A nanobody against a DUF7673 domain-containing protein

An aspartate sits beside an arginine in a short loop between two helices of the target, a DUF7673 domain-containing protein. It offers a partner both a negative charge and backbone groups for hydrogen bonding. The partner here is a nanobody, with three binding loops, CDR1 to CDR3. All structures and outcomes are computed rather than measured, each effect coming from a comparison of how a model rates the predicted interfaces.

Target sequence: MAGPLDIDDDMQRMVLRKGEATAKGGHAFQRLLQLAETRDSGQVRRVALFIAATYNGEAFPFDLFELRAVDEAISDDMLLCIDALRWGQSDLHSLVPDGDRRVRAVIEQWGLKWPEAQ

Starting nanobody: EVQLLESGGGEVQPGGSLRLSCAASGFKFEGGGMSWYRQAPGKQREWVSTIFRNGITNYAESVKGRFTISRDNAKNTLYLQMSSLRAEDTAVYYCAKPGDDDGGSAYDIYTYWGQGTLVTVKP

Folding the sequences together gives this model.
Amino acid sequence: MAGPLDIDDDMQRMVLRKGEATAKGGHAFQRLLQLAETRDSGQVRRVALFIAATYNGEAFPFDLFELRAVDEAISDDMLLCIDALRWGQSDLHSLVPDGDRRVRAVIEQWGLKWPEAQ
Amino acid sequence: EVQLLESGGGEVQPGGSLRLSCAASGFKFEGGGMSWYRQAPGKQREWVSTIFRNGITNYAESVKGRFTISRDNAKNTLYLQMSSLRAEDTAVYYCAKPGDDDGGSAYDIYTYWGQGTLVTVKP
Repeated sequence: MAGPLDIDDDMQRMVLRKGEATAKGGHAFQRLLQLAETRDSGQVRRVALFIAATYNGEAFPFDLFELRAVDEAISDDMLLCIDALRWGQSDLHSLVPDGDRRVRAVIEQWGLKWPEAQ
Repeated sequence: EVQLLESGGGEVQPGGSLRLSCAASGFKFEGGGMSWYRQAPGKQREWVSTIFRNGITNYAESVKGRFTISRDNAKNTLYLQMSSLRAEDTAVYYCAKPGDDDGGSAYDIYTYWGQGTLVTVKP
């Protein structure tokens, strides 16, 4: 039966779960961002698209089937980023040094176009 | 067979300039990006710069504003123009090409390396 102590235990468990997901997502995002900044390969373009989507999903939609078009280590890191995102505790770019500038640079570097204002 | 051959290294005074070249063969040169890495004595190899297939460039923070990567597709040659050189730029510089994206993890994509060219910045 949920009592005051059970509710406090559930809230503490949720706080810990959110914190763990945020930390793992931040580390995964750092790895993906460094890859997109440094390496030009077919899979890494998909990583750049994912990074752009985490920054502004309306501007840069990401096709979820792309998770099957990258290797397991990349898709695992994408899933860790998604887990952090779904909790809404922090934007992924805020979890890495200079993240806002670095993400915007990746968008430009990979030739991803911002939708024109209408 | 992919071959990468660096040249242009040497000794230089602090504040000086050098231009490194990387002659490439055995692949479609403009079909992908290429990079420079460096390795100082006793340190791990570190990324310096990449020129992507669309011509956009990126640089490690430690060299930004001092180094310029470029390529000449007609000569199949990658360049690194280095200026304002510092003692901490002393390293063996490697030209690098990632392997094709047909296999393995993007974190572990086989990289083709040249033999390296030594840059020494004297005190």

Initially, the target's aspartate, Asp40, forms a salt bridge with binder Arg53. Binder Phe52 lies against target residues Glu37 to Asp40, Gln109 and Trp110, while CDR3 reaches the region around target Asp71. Mutations are always in the binder. Each variant is made from, and compared with, the working design, the best so far.

Variant 1 combines p.Asn58Asp, p.Tyr107Thr and p.Ile109Tyr, and is far less likely to bind, by the model. Beforehand, Asn58 in CDR2 hydrogen-bonds to the target's Glu37 backbone, and Tyr107 in CDR3 rests on a patch including target Leu35, Ile74 and Asp77. Nearby Ile109 only grazes the target. Threonine probably cannot cover the same patch, but no reliable pose emerges to show this.

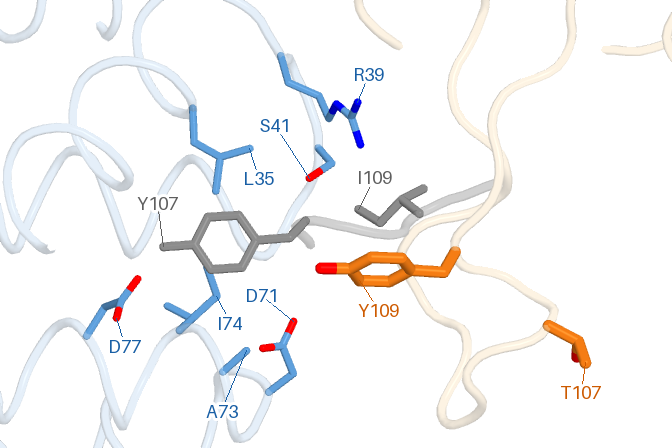
Mutations p.Tyr107Thr and p.Ile109Tyr are laid onto the earlier pose near target Leu35, Arg39, Ile74 and Asp77, with old side chains gray, new ones orange and target residues blue. Each close-up shows one of several predicted models, with close polar atoms joined by dashes; the description keeps to bonds found in a majority of the models.

Variant 2 carries p.Phe52Leu, p.Ala106Asp and p.Thr111Ile. The model finds binding much less likely and cannot place the nanobody with confidence. The broadly packed ring of Phe52 is gone, and an acid replaces Ala106, whose backbone bonds to target Asp71, so lost packing and charge repulsion are both plausible. Thr111 originally just brushes target Arg39.

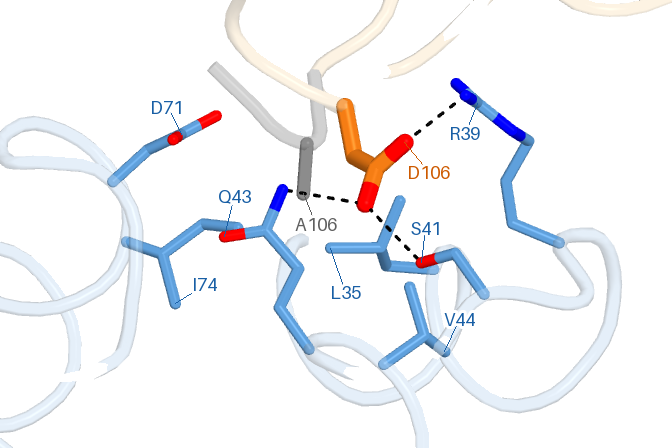
Mutation p.Ala106Asp is shown with target Gln43, Asp71 and Ile74.

With p.Gly32Ala, p.Ile56Thr and p.Asp102Glu, variant 3 is far more likely to bind, by the model, and becomes the working design. In CDR2, Ile56 merely leans on target Gln109, whereas threonine hydrogen-bonds to that residue's backbone. Neither Ala32 in CDR1 nor Glu102 in CDR3 holds a steady contact, though alanine might stiffen its loop. The gain cannot be assigned to any one of the three.

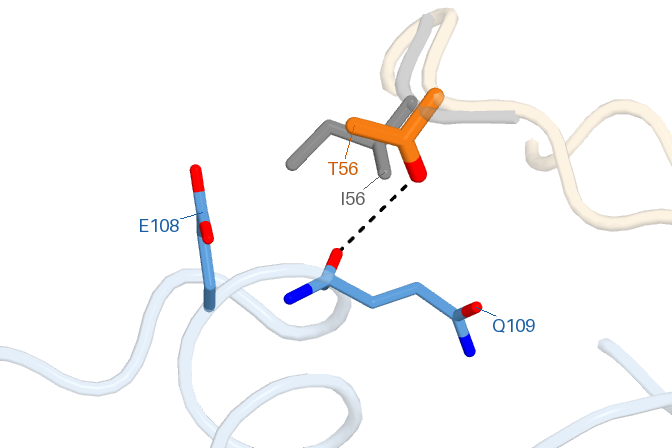
Mutation p.Ile56Thr appears beside target Glu108 and Gln109.

Variant 4 pairs p.Gly33Gln with p.Thr111Asp, and its modelled chance of binding falls sharply. In the working design, Gly33 of CDR1 skims target Asp40 and Thr111 of CDR3 hydrogen-bonds to target Arg39. Glutamine may crowd this close approach, although the variant has no dependable pose.

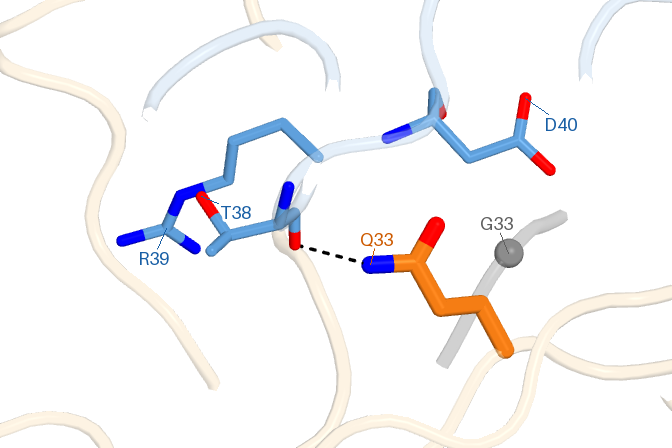
Mutation p.Gly33Gln is drawn with target Thr38, Arg39 and Asp40.

In variant 5, p.Gly33His, p.Thr50Leu and p.Ala106Val make predicted binding far less likely. Thr50 in CDR2 normally touches target Thr38 and hydrogen-bonds to its backbone, which a leucine side chain cannot do. All three mutations add bulk near the target, a possible reason why the model settles on no pose.

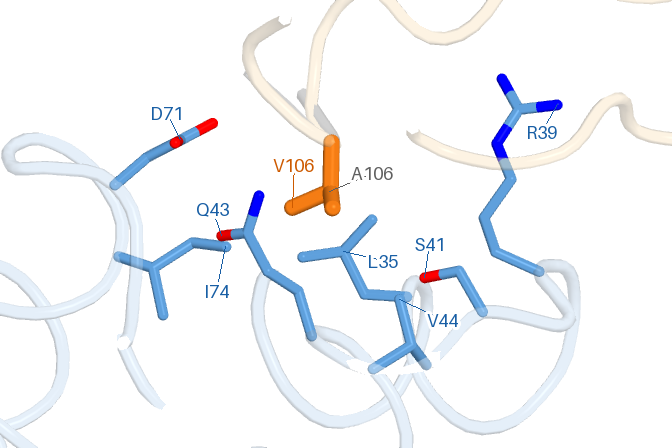
Mutation p.Ala106Val is shown among target Gln43, Asp71 and Ile74.

Variant 6, with p.Tyr107Asn and p.Thr111Val, is less likely to bind, by the model. Asparagine keeps none of the tyrosine's steady contacts, and valine, lacking threonine's hydroxyl, gives up the hydrogen bond to target Arg39. Bonds from binder Thr56 and Ser105 also lapse, so the cost may be spread over several sites.

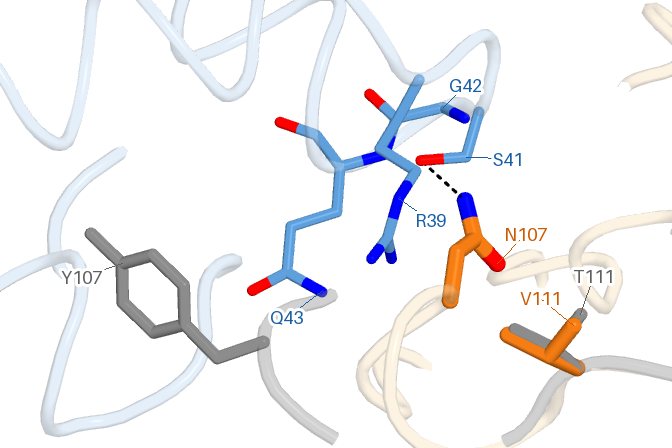
Mutations p.Tyr107Asn and p.Thr111Val appear near target Arg39 and Gln43, with the old binder laid onto the new pose.

Variant 7 brings p.Arg53Lys, p.Thr56Ile and p.Thr111Asp, and the model judges it less likely to bind. Lysine retains the salt bridge to target Asp40 but loses arginine's hydrogen bond to that residue's backbone. Isoleucine likewise drops the bond to target Gln109. Asp111 gains a salt bridge with target Arg39, while the backbone of binder Tyr110 lets go of it. The new charge pair apparently does not offset these losses.

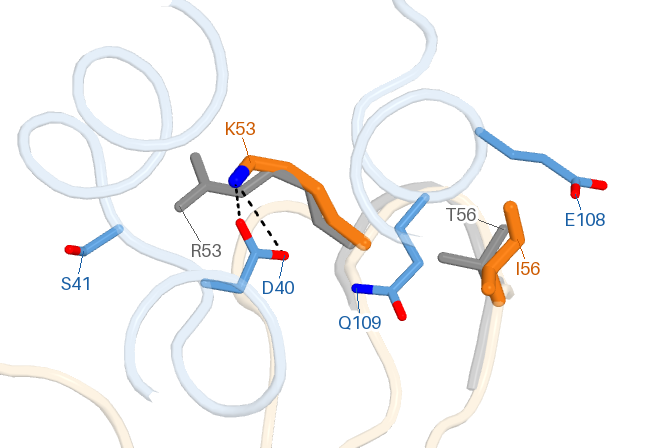
Mutations p.Arg53Lys and p.Thr56Ile are drawn with target Asp40 and Gln109.

For variant 8, p.Gly33Ser and p.Gly99Leu, binding is predicted to be much less likely. The glycines, in CDR1 and CDR3, lightly touch target Asp40 and Arg39 respectively. Their value may lie in small size or backbone freedom, but without a trustworthy pose the contacts cannot tell.

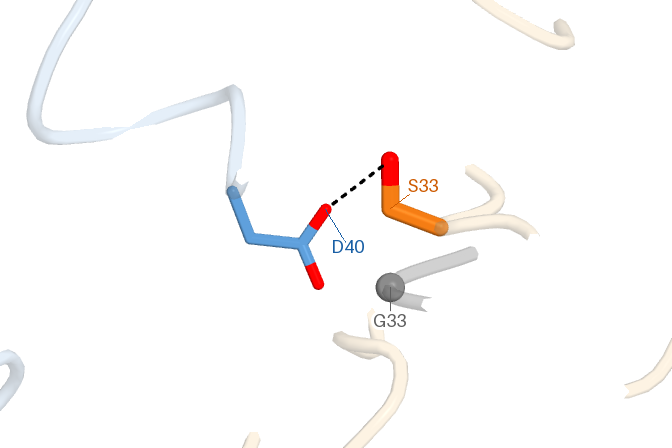
Mutation p.Gly33Ser is shown beside target Asp40.

Variant 9 joins p.Gly33Gln to p.Thr56Ile and is far less likely to bind, by the model. Glutamine hydrogen-bonds to the target backbone at Thr38 and Asp40. Meanwhile binder Thr50 loses target Thr38, binder Phe52 loses target Trp110, and Ile56 offers only packing. Glutamine seems to make its contacts at the expense of CDR2, although it is not tested alone.

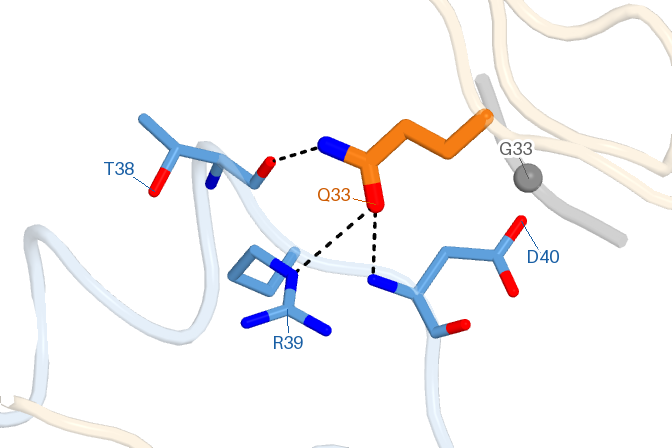
Mutation p.Gly33Gln appears with target Thr38, Arg39 and Asp40.

The mutations of variant 10, p.Phe52Leu and p.Ala106Ser, greatly lower the computed likelihood of binding and leave the pose uncertain. Leucine is probably a poor substitute for a flat ring spanning target Thr38, Asp40, Gln109 and Trp110. Serine could in principle keep alanine's backbone bond to target Asp71, but may share in the loss.

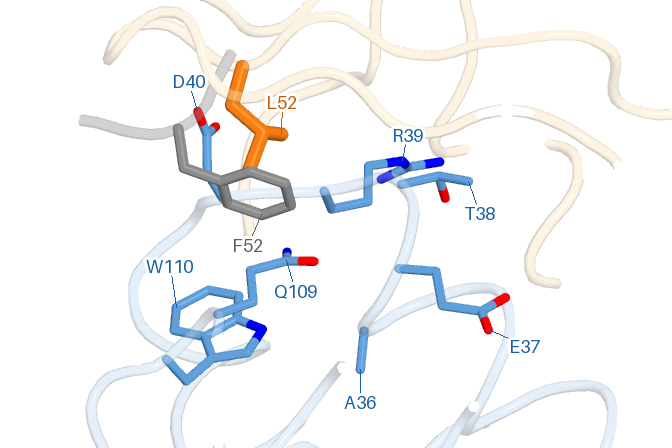
Mutation p.Phe52Leu is shown with target Thr38, Asp40, Gln109 and Trp110.

Variant 11 introduces p.Arg53Thr, p.Gly99Asp and p.Ser105Asn, and is less likely to bind in the model. Threonine still hydrogen-bonds to target Asp40 but has no charge for a salt bridge. Asn105 loses serine's bond to target Asp71, and Asp99 stays marginal. A new salt bridge between binder Asp108 and target Arg39 appears insufficient to compensate.

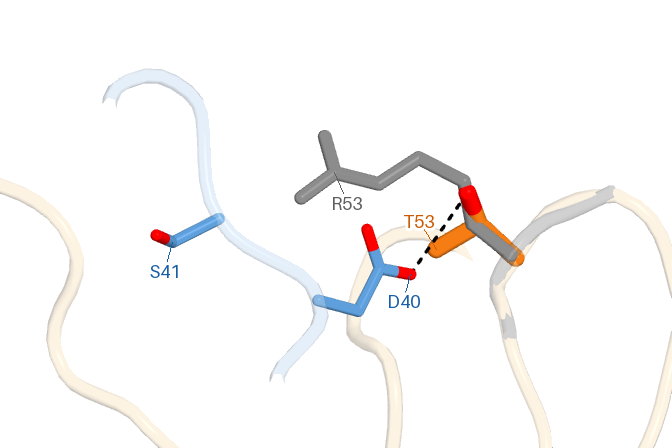
Mutation p.Arg53Thr is drawn beside target Asp40 and Ser41.

With p.Arg53Asn and p.Asn58Arg, both in CDR2, variant 12 is predicted to be far less likely to bind. Arg58 trades a bond to the backbone of target Glu37 for a salt bridge with its side chain, and also bonds to target Gln109. Asn53 holds target Asp40 only through its own backbone. Positive charge thus seems more useful at position 53 than at 58.

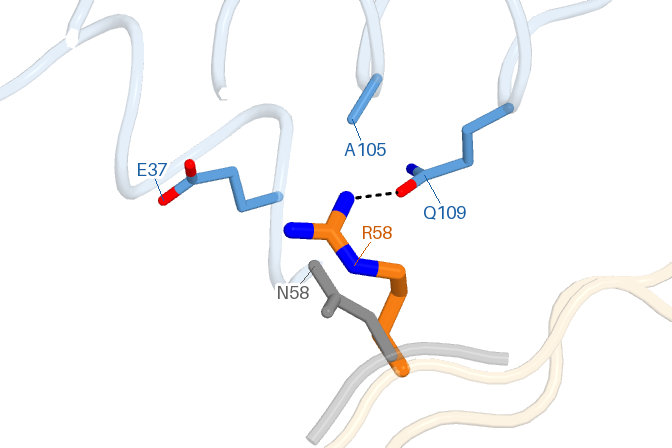
Mutation p.Asn58Arg appears with target Glu37 and Gln109.

Variant 13 carries p.Gly103Trp and p.Asp108Val in CDR3. It is more likely to bind, by the model, and becomes the working design. Tryptophan lies against target Ala69, where glycine has no lasting contact, while position 108 remains peripheral. The pose shifts: binder Tyr107 settles onto target Ala69 and Val70, binder Ile109 meets target Ile74, and hydrogen bonds to target Asp71 and Gln109 are lost. The added nonpolar packing plausibly outweighs them, though neither mutation is isolated.

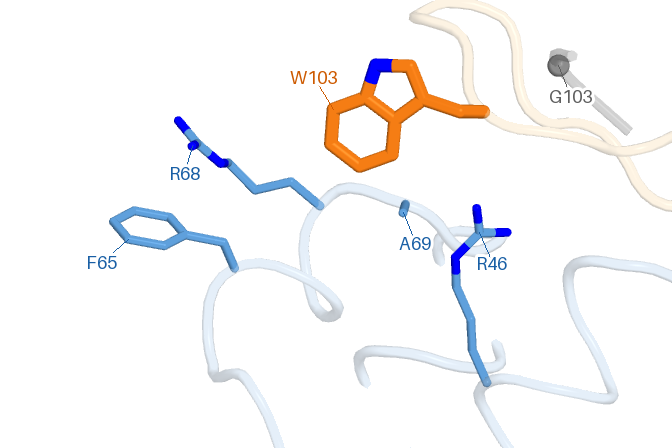
Mutation p.Gly103Trp is shown near target Phe65, Arg68 and Ala69, with the old binder laid onto the new pose.

In variant 14, p.Thr50Val, p.Pro98Ser and p.Tyr107Phe leave binding much less likely, according to the model. Valine still touches target Thr38 but cannot bond to its backbone. Serine loosens the proline's packing against target Arg39 and Ser41, and Phe107 leaves target Gln43, Ala69 and Val70. Either missing hydroxyl, or a more flexible CDR3, could be responsible.

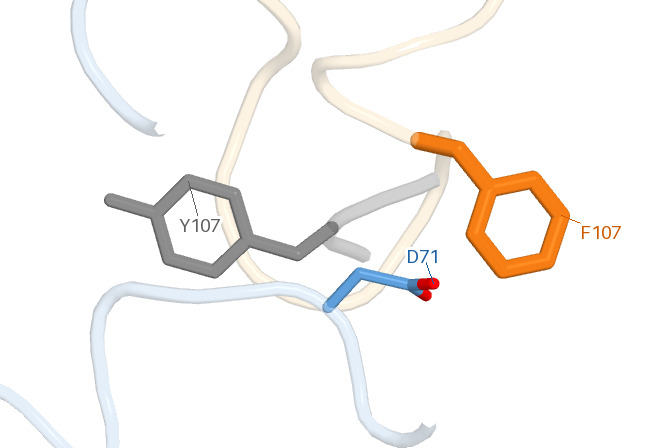
Mutation p.Tyr107Phe appears near target Asp71, with the old binder laid onto the new pose.

Variant 15 has p.Ser35Asp and p.Gly99Asn, and the model rates it far less likely to bind. Ser35 in CDR1 scarcely reaches target Thr38, whereas aspartate forms a salt bridge with target Arg39. Asn99 loses glycine's faint contacts, the pose shifts, and binder Asp101 gives up hydrogen bonds to target Ser41 and Gln43. The new acid may disturb the existing network around the arginine.

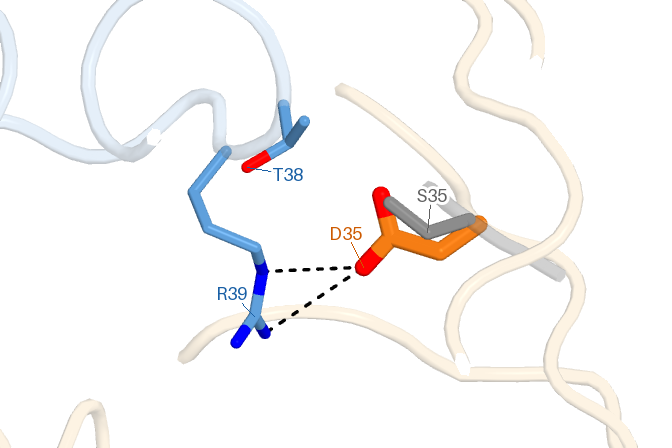
Mutation p.Ser35Asp is drawn with target Thr38 and Arg39.

Variant 16 combines p.Ser35Val, p.Phe52Asp and p.Asn54Gly, and its predicted chance of binding drops steeply. No credible pose results. Aspartate replaces the ring next to target Glu37 and Asp40, where repulsion would be expected, and glycine removes the side chain that bonds to the target's Gln109 backbone.

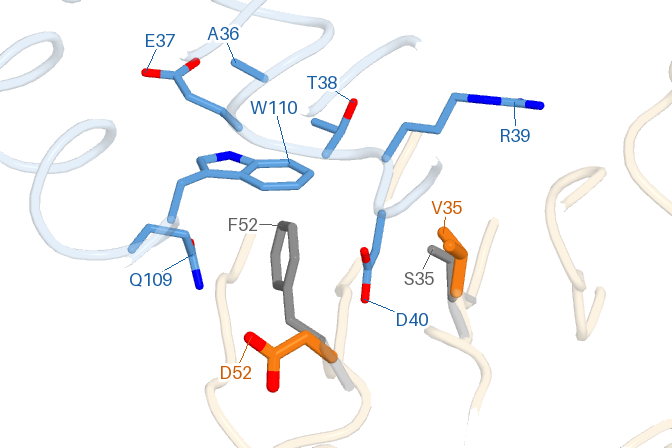
Mutations p.Phe52Asp and p.Ser35Val are laid onto the earlier pose beside target Glu37, Thr38, Asp40 and Trp110.

Variant 17, with p.Arg53Lys and p.Glu102Asp, is about as likely to bind as the working design, by the model, and is not carried forward. Lysine reproduces arginine's contacts with target Asp40, including the salt bridge, and Asp102 moves from a light touch to packing against target Gly42. In this setting, preserving the two charges appears to be enough.

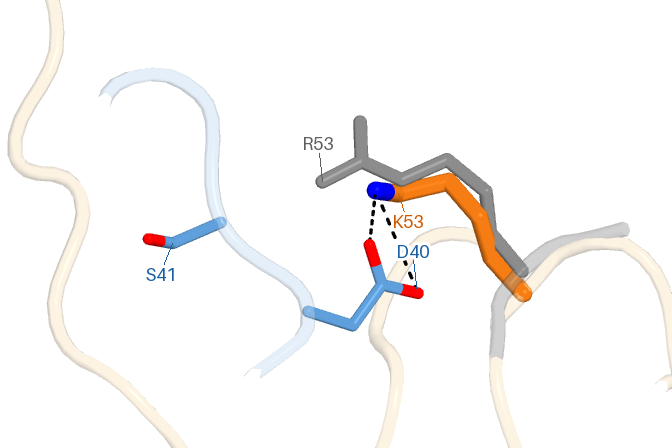
Mutation p.Arg53Lys is shown beside target Asp40 and Ser41.

Under p.Phe52Lys, p.Asp101Asn and p.Val108Asn, variant 18 becomes far less likely to bind in the model, and its pose is unresolved. A flexible, charged chain replaces the aromatic ring, and neutral asparagine cannot keep the salt bridge from Asp101 to target Arg39. Either loss could matter, while Val108 has little contact to lose.

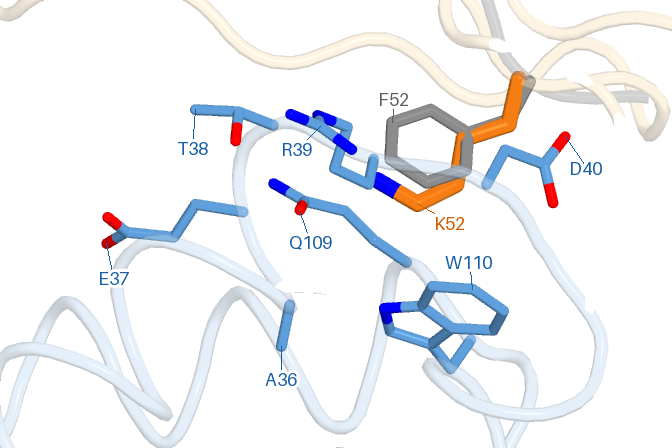
Mutation p.Phe52Lys appears with target Thr38, Arg39, Asp40 and Trp110.

The best design overall is variant 13, which carries p.Gly32Ala, p.Ile56Thr, p.Asp102Glu, p.Gly103Trp and p.Asp108Val. By the model it is far more likely to bind than the start, and its interface is confidently predicted.

Final nanobody: EVQLLESGGGEVQPGGSLRLSCAASGFKFEGAGMSWYRQAPGKQREWVSTIFRNGTTNYAESVKGRFTISRDNAKNTLYLQMSSLRAEDTAVYYCAKPGDDEWGSAYVIYTYWGQGTLVTVKP

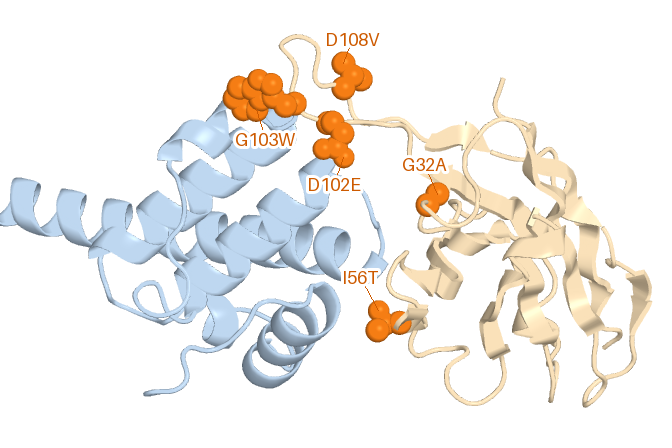
The whole final complex has the target in pale blue and the binder in pale orange, with side chains that differ from the start as orange spheres.

The predictions favor a binder that grips the target from Glu37 to Gln43, although each preference is inferred from mutations made in groups. In CDR2, they favor an aromatic ring at 52, a positive charge at 53 facing target Asp40, and small polar side chains at 50, 54 and 58 that bond to the target backbone. Threonine at 56 accompanies the better designs, though its bond is absent from the final pose. In CDR3, they favor Pro98, an acid at 101 and a hydroxyl at 111 around target Arg39, with large side chains at 103, 107 and 109 covering target Ala69, Val70 and Ile74. They disfavor replacing the binder's glycines at 33 and 99, removing the ring at 52 or the charge at 53, and adding salt bridges at the expense of established hydrogen bonds.